The site posed a problem of mixed chemistry: a binder had to cover small nonpolar patches while accommodating the charged side chains around them. The target was a DsrE family protein from Pseudomonadota, and the binder was a 68-residue minibinder with two helices joined by a loop. Every structure was computed, and every statement about binding rested on a prediction, not a measurement.

Target sequence: MRLHRLATFAIALMLGGAALAGPNDPSRFDGTRYLPQKALYDFNFSRPLEGKAAFGYVKNHLRAIKEYGDPKSHIVIVAHGNELHAFSRLNRAAYPDMYEELKALADAGVTIRVCANAARSRGYKPDEFYDVVTVVPAAVIDLAKWQNEGYSYMYAEMFPRLTREELVRQVPELQ

Starting binder: MSLREEIKNLEIRLRALQAELNQVERELAAKGYPPDYVEQKAKARQILEEMMEAAEALIKKQRELAAQ

In silico complex, binder last:
Amino acid sequence: MRLHRLATFAIALMLGGAALAGPNDPSRFDGTRYLPQKALYDFNFSRPLEGKAAFGYVKNHLRAIKEYGDPKSHIVIVAHGNELHAFSRLNRAAYPDMYEELKALADAGVTIRVCANAARSRGYKPDEFYDVVTVVPAAVIDLAKWQNEGYSYMYAEMFPRLTREELVRQVPELQ
Amino acid sequence: MSLREEIKNLEIRLRALQAELNQVERELAAKGYPPDYVEQKAKARQILEEMMEAAEALIKKQRELAAQ
Repeated sequence: MRLHRLATFAIALMLGGAALAGPNDPSRFDGTRYLPQKALYDFNFSRPLEGKAAFGYVKNHLRAIKEYGDPKSHIVIVAHGNELHAFSRLNRAAYPDMYEELKALADAGVTIRVCANAARSRGYKPDEFYDVVTVVPAAVIDLAKWQNEGYSYMYAEMFPRLTREELVRQVPELQ
Repeated sequence: MSLREEIKNLEIRLRALQAELNQVERELAAKGYPPDYVEQKAKARQILEEMMEAAEALIKKQRELAAQ
């Protein structure tokens, strides 16, 4: 076997590996199915209807579990911010359809829990929330409980979602 | 206008805003993004802001009424 044939083959292999990735190459979609998930959403918002807007994270998670996950998954919400005003049956007129939205999440298997300390500091008794809500002694011990049971902590923060077109319109220097 | 009338008007406004938001959310959930998807997203955000303002005003007036 001649040495020049081996050298030619080795050079061809090296050149074949040089065109791997660059700024013009597309990303890859990973559609791998997820194992059962246990997720804990920490709700602590400054405005009552930010909690309603944040349900979008939970609904997206439920859709992703249905499409790419396992039905044995479980999602928990622990609420201790101003969103709990919207979870009170005393404020139904101020937050129309909130019961129906909470019920829909509960029917989809989401566990919804409210901090009694956060409720009391805002003037609510434990029985003044909707029936789909469970009131717990304190958010801090409940958040620790779920994490100790292997629930992944989900930080929920509300920021405006901008499309590329919205961004370009709102930031002219990107044109 | 009396405090009770103001409360009733805010309740009517909140129900109307909620109905409008429900309609926009139904359109956004439809298959195939419509040509006005971006505009509908912005409309939903604006309605939500108006609802937050009206809800806060309603609760404040309910507390005022209860204190009389």

Trial 1, L3I+E11K+M52E, was predicted to be strongly beneficial and became the working design. In the binder's second helix, Met52 had lain against target Arg47 and Leu49. Glu52 kept both contacts and added a hydrogen bond to the Leu49 backbone, a plausible source of the gain. In the first helix, Lys11 met target Ala93 as Glu11 had, while position 3 made no lasting contact.

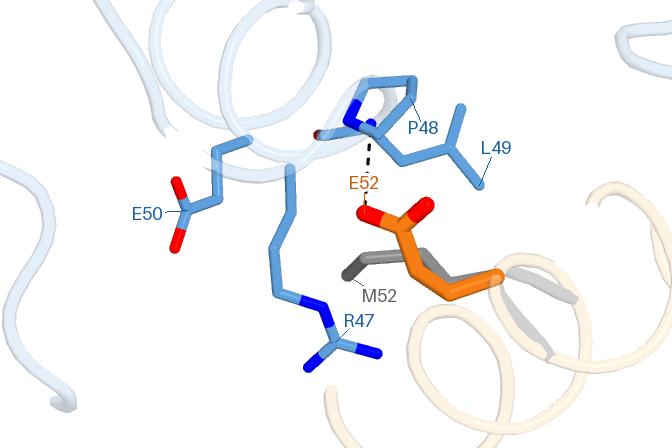
M52E, with the old side chain gray, the new one orange, and target Arg47, Pro48, Leu49 and Glu50 blue. Only one of the repeated predictions is pictured each time, with dashes for its possible hydrogen bonds; the text goes by what most predictions agree on, which may be fewer bonds.

Trial 2, I3L+L14I+K41E, was predicted to be neutral and was not kept. Binder Ile14 covered target Ala94 and Pro96 as leucine had. In the binder's loop, Glu41 turned a like-charge approach to target Arg161 into a salt bridge, but binder Leu21 and Leu48 came away from target Lys52. These changes may have cancelled out.

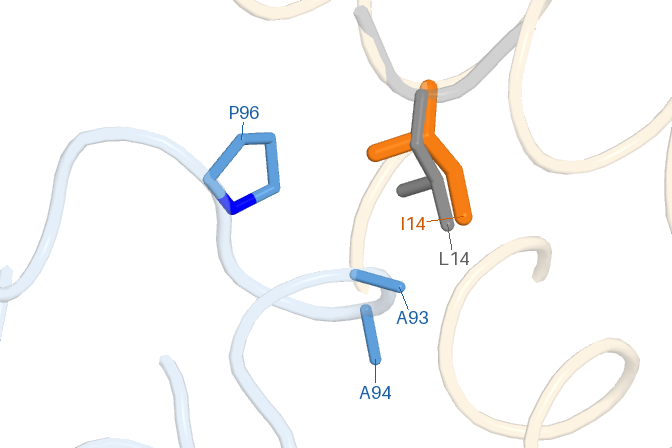
L14I beside target Ala93, Ala94 and Pro96.

For trial 3, K11L+Q18R, the predicted effect was strongly negative. Binder Lys11 had rested on target Ala93, and binder Gln18 on target Pro96 and Asp97. The variant could not be placed reliably, leaving no new contacts to interpret.

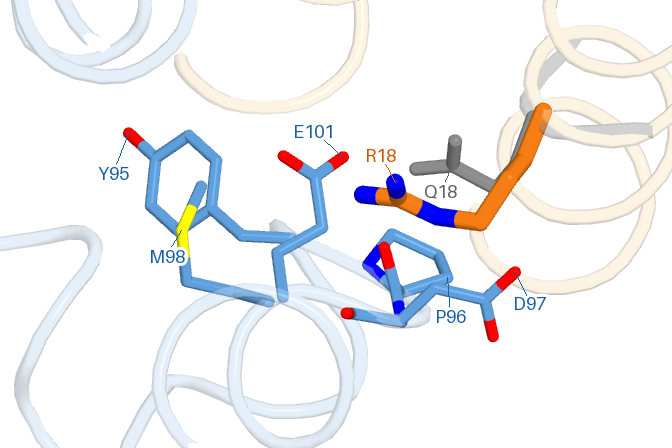
Q18R overlaid on the earlier pose, near target Pro96, Asp97 and Glu101.

Trial 4, L14I+R15E+Q18H+R45L, was predicted to be strongly deleterious. Binder Ile14 held its contacts, His18 added a hydrogen bond to target Asp97, and Glu15 met target Pro96 where Arg15 had sat near target Arg92. However, binder Leu45 gave up the salt bridge to target Glu166, and binder Leu21 and Val38 lost their packing. The losses apparently outweighed the gains.

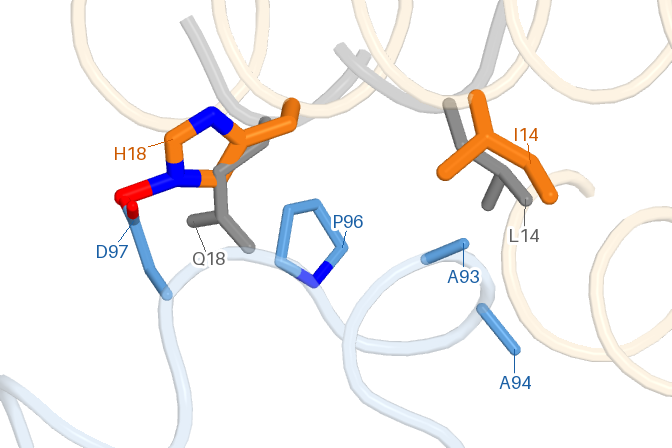
L14I+Q18H with target Ala93, Ala94, Pro96 and Asp97.

In trial 5, Q18W+E52W had a large negative predicted effect, and no dependable complex emerged. Bulky indoles replaced polar binder side chains that had fitted against target Pro96 and Asp97 at one site, and Arg47 and Leu49 at the other. Either could have been responsible.

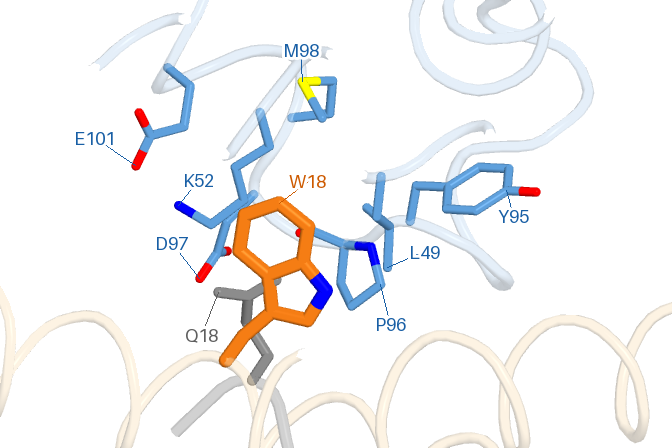
Q18W among target Lys52, Tyr95, Pro96 and Asp97.

Trial 6 made two reversions, I3L+E52M, which were predicted to be strongly deleterious. Binder Met52 touched target Arg47, Leu49 and Glu50 but lacked the hydrogen bond to the Leu49 backbone. Since I3L lay outside the interface and had appeared in a neutral trial, the evidence pointed to binder Glu52. Its carboxylate probably suited a backbone amide with an arginine nearby.

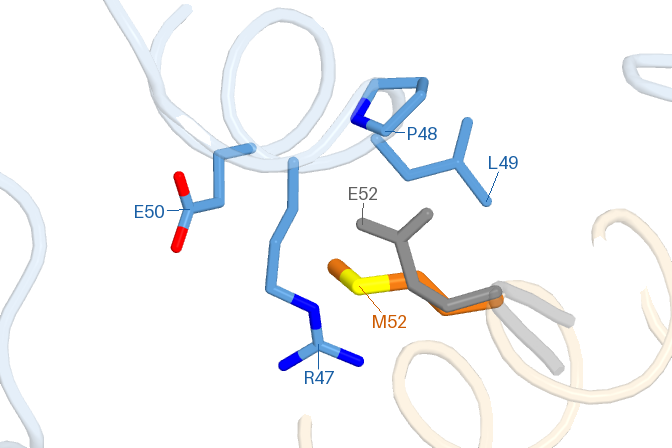
E52M against target Arg47, Pro48, Leu49 and Glu50.

The predicted effect of trial 7, V38I+K41S+E52Q, was strongly negative. Binder Val38 had touched target Thr163, and binder Lys41 had been near target Arg161, but the variant had no trustworthy placement. Glutamine can still form hydrogen bonds, so the charge of binder Glu52 may have mattered, although the loop substitutions confounded that reading.

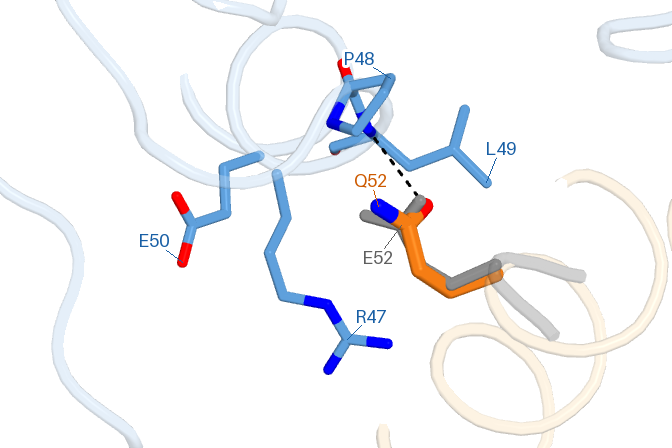
E52Q near target Arg47 and Leu49.

Trial 8, E25F+E49D, was predicted to be highly deleterious. Binder Glu25 had formed a salt bridge with target Lys52, whereas Phe25 found no stable partner. Binder Asp49 preserved the bridge to target Arg47, but the binder shifted and its Leu21 left target Lys52. The shorter acid or the lost bridge may have driven that movement.

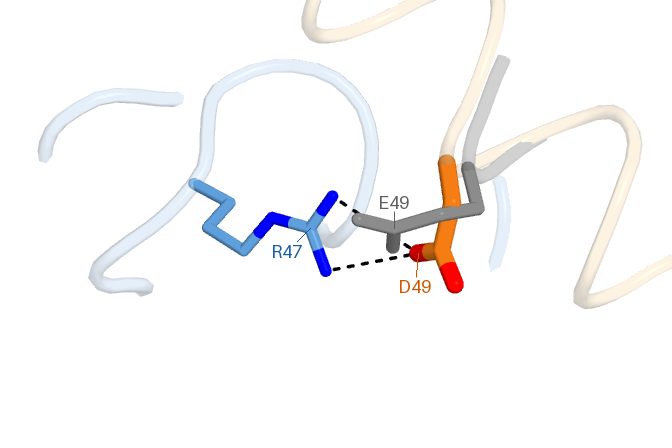
E49D beside target Arg47.

Trial 9 introduced E49D+E52F+L58M, with a large negative predicted effect. The binder's position became uncertain. Both of its acids facing target Arg47 had changed, as had its leucine against target Ala93 and Ala94. A phenylalanine side chain cannot supply the hydrogen bond of binder Glu52, which may have contributed.

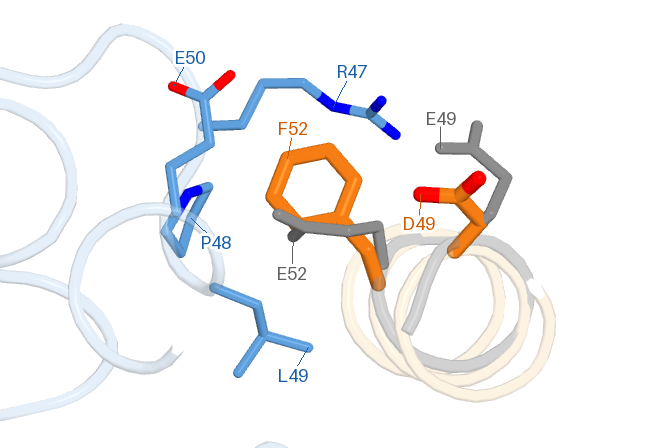
E49D+E52F superimposed on the earlier pose, by target Arg47 and Leu49.

In trial 10, L21N+Y37M was predicted to be deleterious. Binder Leu21 had packed against target Lys52, which Asn21 only grazed, and binder Met37 lost the tyrosine's faint contact with target Arg161. The salt bridge from binder Glu25 also disappeared, as did binder Leu48's contact with target Leu49, suggesting a wider loosening.

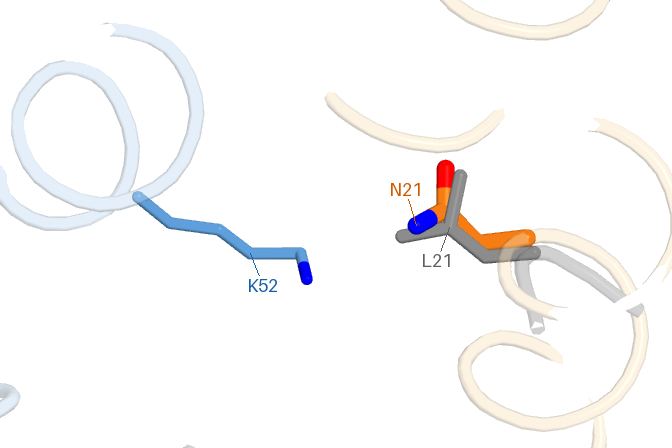
L21N next to target Lys52.

Trial 11, Y37F+E39P, had a positive predicted effect and became the working design. Binder Phe37 settled against target Arg161 and Thr163, where tyrosine had only brushed Arg161. Binder Pro39 reached target Ala53 and Met158, whereas Glu39 had lacked a steady partner. The binder moved: its Glu25 switched from target Lys52 to Lys59, its Pro35 met target Lys59 and Asn60, its Val38 left target Thr163, and its Lys41 drew away from target Arg161. A stiffer, less polar loop may have fitted better, though neither substitution was tested alone.

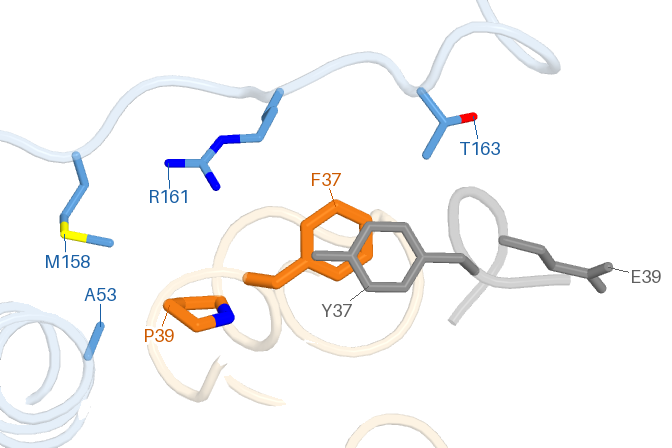
Y37F+E39P with target Ala53, Met158, Arg161 and Thr163, the old binder overlaid on the new pose.

Trial 12, Q18R+D36Y+Q40L+E49Y, was predicted to be strongly deleterious and yielded no credible arrangement. It removed the binder acids that had paired with target Arg161 and Arg47, along with the glutamines lying against target Pro96 and Pro160. No single loss could be blamed.

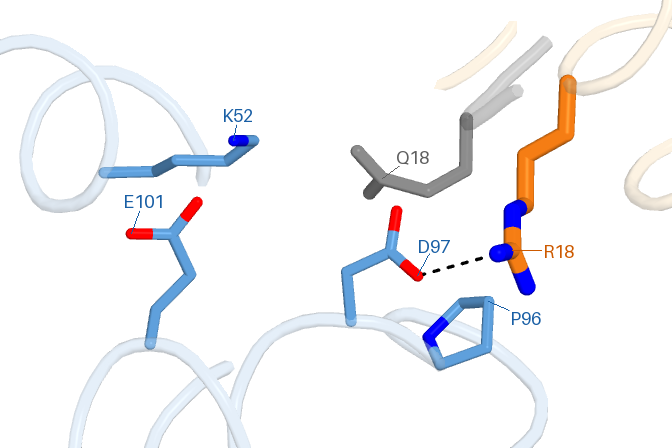
Q18R near target Lys52, Pro96, Asp97 and Glu101.

For trial 13, Q18K+L48K+M51L+L58I, the predicted effect was strongly negative, with the binding geometry unresolved. Binder Leu48 and Met51 had covered target Leu49, where a charged lysine was probably unwelcome. The binder's Gln18, on target Pro96 and Asp97, and its Leu58, on target Ala93 and Ala94, had also changed, so the cause remained open.

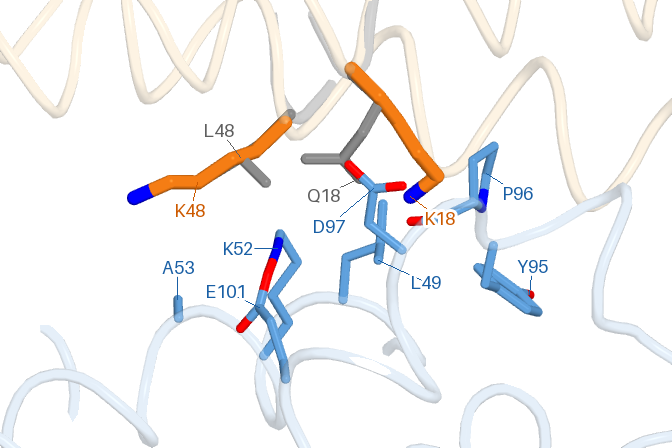
Q18K+L48K placed on the earlier pose, near target Leu49, Lys52, Pro96 and Asp97.

Trial 14, Q40D+L58Y+I59M, was predicted to be deleterious. Binder Asp40 kept the glutamine's packing and added a salt bridge to target Arg161 and a hydrogen bond to its backbone. Binder Tyr58 stayed on target Ala93 and Ala94, while binder residue 59 moved from target Ala94 to Asn91 and Tyr95. The cost may have arisen elsewhere, as binder Glu25 and Phe37 lost target Lys59 and Arg161, respectively.

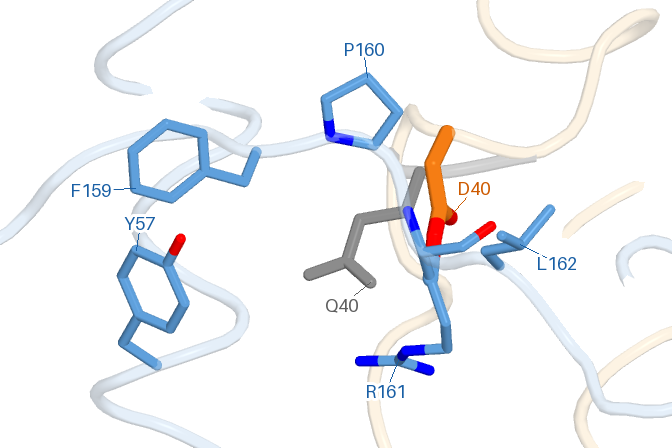
Q40D among target Tyr57, Phe159, Pro160 and Arg161.

In trial 15, P34N+R45V had a large negative predicted effect. Binder Asn34 hydrogen-bonded to target Asn60 and Arg63, which proline had only skimmed, and binder Asp36 gained contacts nearby. Binder position 45 had no stable partner before or after. Meanwhile, first-helix Gln18, Asn22 and Glu25 lost contacts with target Pro96, Asp97 and Lys59, respectively. The loop seemed to have gained at that helix's expense.

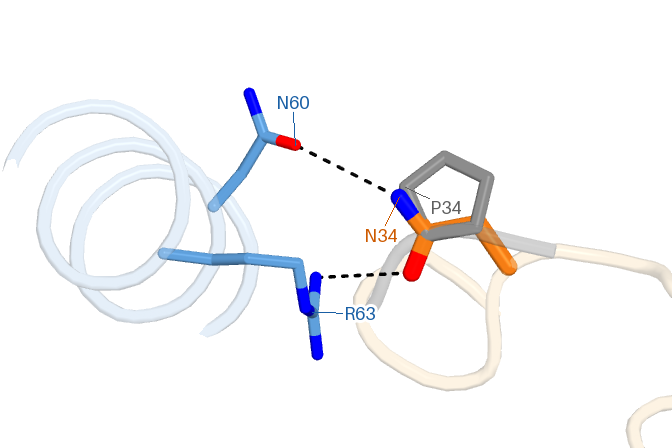
P34N beside target Asn60 and Arg63.

Trial 16, E25V+L28G+P34A+K41Q, was predicted to be beneficial and was carried forward. The new binder residues explained little: Val25 gave up the bridge to target Lys59, position 28 stayed out of contact, and Ala34 and Gln41 made only glancing contacts, like their predecessors. The gain may have been indirect. Binder Asp36 added hydrogen bonds to the target's Gly56 backbone and Asn60, and binder Phe37 reached target Leu162, although binder Pro39 left target Met158.

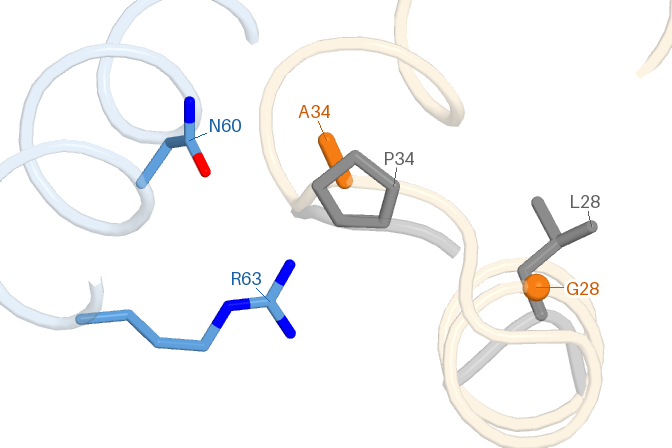
L28G+P34A with target Asn60 and Arg63.

That design was the best overall, with a confidently modelled interface and a large predicted improvement over the start. It carried L3I+E11K+E25V+L28G+P34A+Y37F+E39P+K41Q+M52E.

Final binder: MSIREEIKNLKIRLRALQAELNQVVREGAAKGYAPDFVPQQAKARQILEEMEEAAEALIKKQRELAAQ

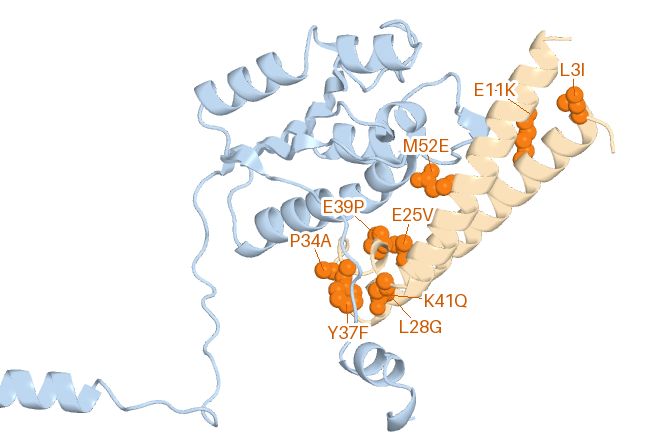
The final complex, with the target pale blue, the binder pale orange and side chains changed from the start as orange spheres.

Most clearly, the predictions favored glutamate at binder position 52, beside target Arg47 and hydrogen-bonded to the target's Leu49 backbone, with binder Glu49 also pairing with Arg47. Nonpolar binder residues covered the small patches: Leu48 and Met51 on target Leu49, and Leu14, Ala55, Leu58 and Ile59 along target Ala93 to Pro96. Binder Gln18 and Asn22 offered neutral amides to target Asp97, and binder Leu21 lay against target Lys52. The favored binder loop packed through Pro35, Phe37 and Pro39 and hydrogen-bonded through Asp36 and Gln40.

The predictions disfavored replacing binder Gln18, Glu49 or Glu52, or making Leu21 or Leu48 polar, although each of these changes came with others. They also disfavored variants that bought a new hydrogen bond or salt bridge while giving up several established contacts elsewhere.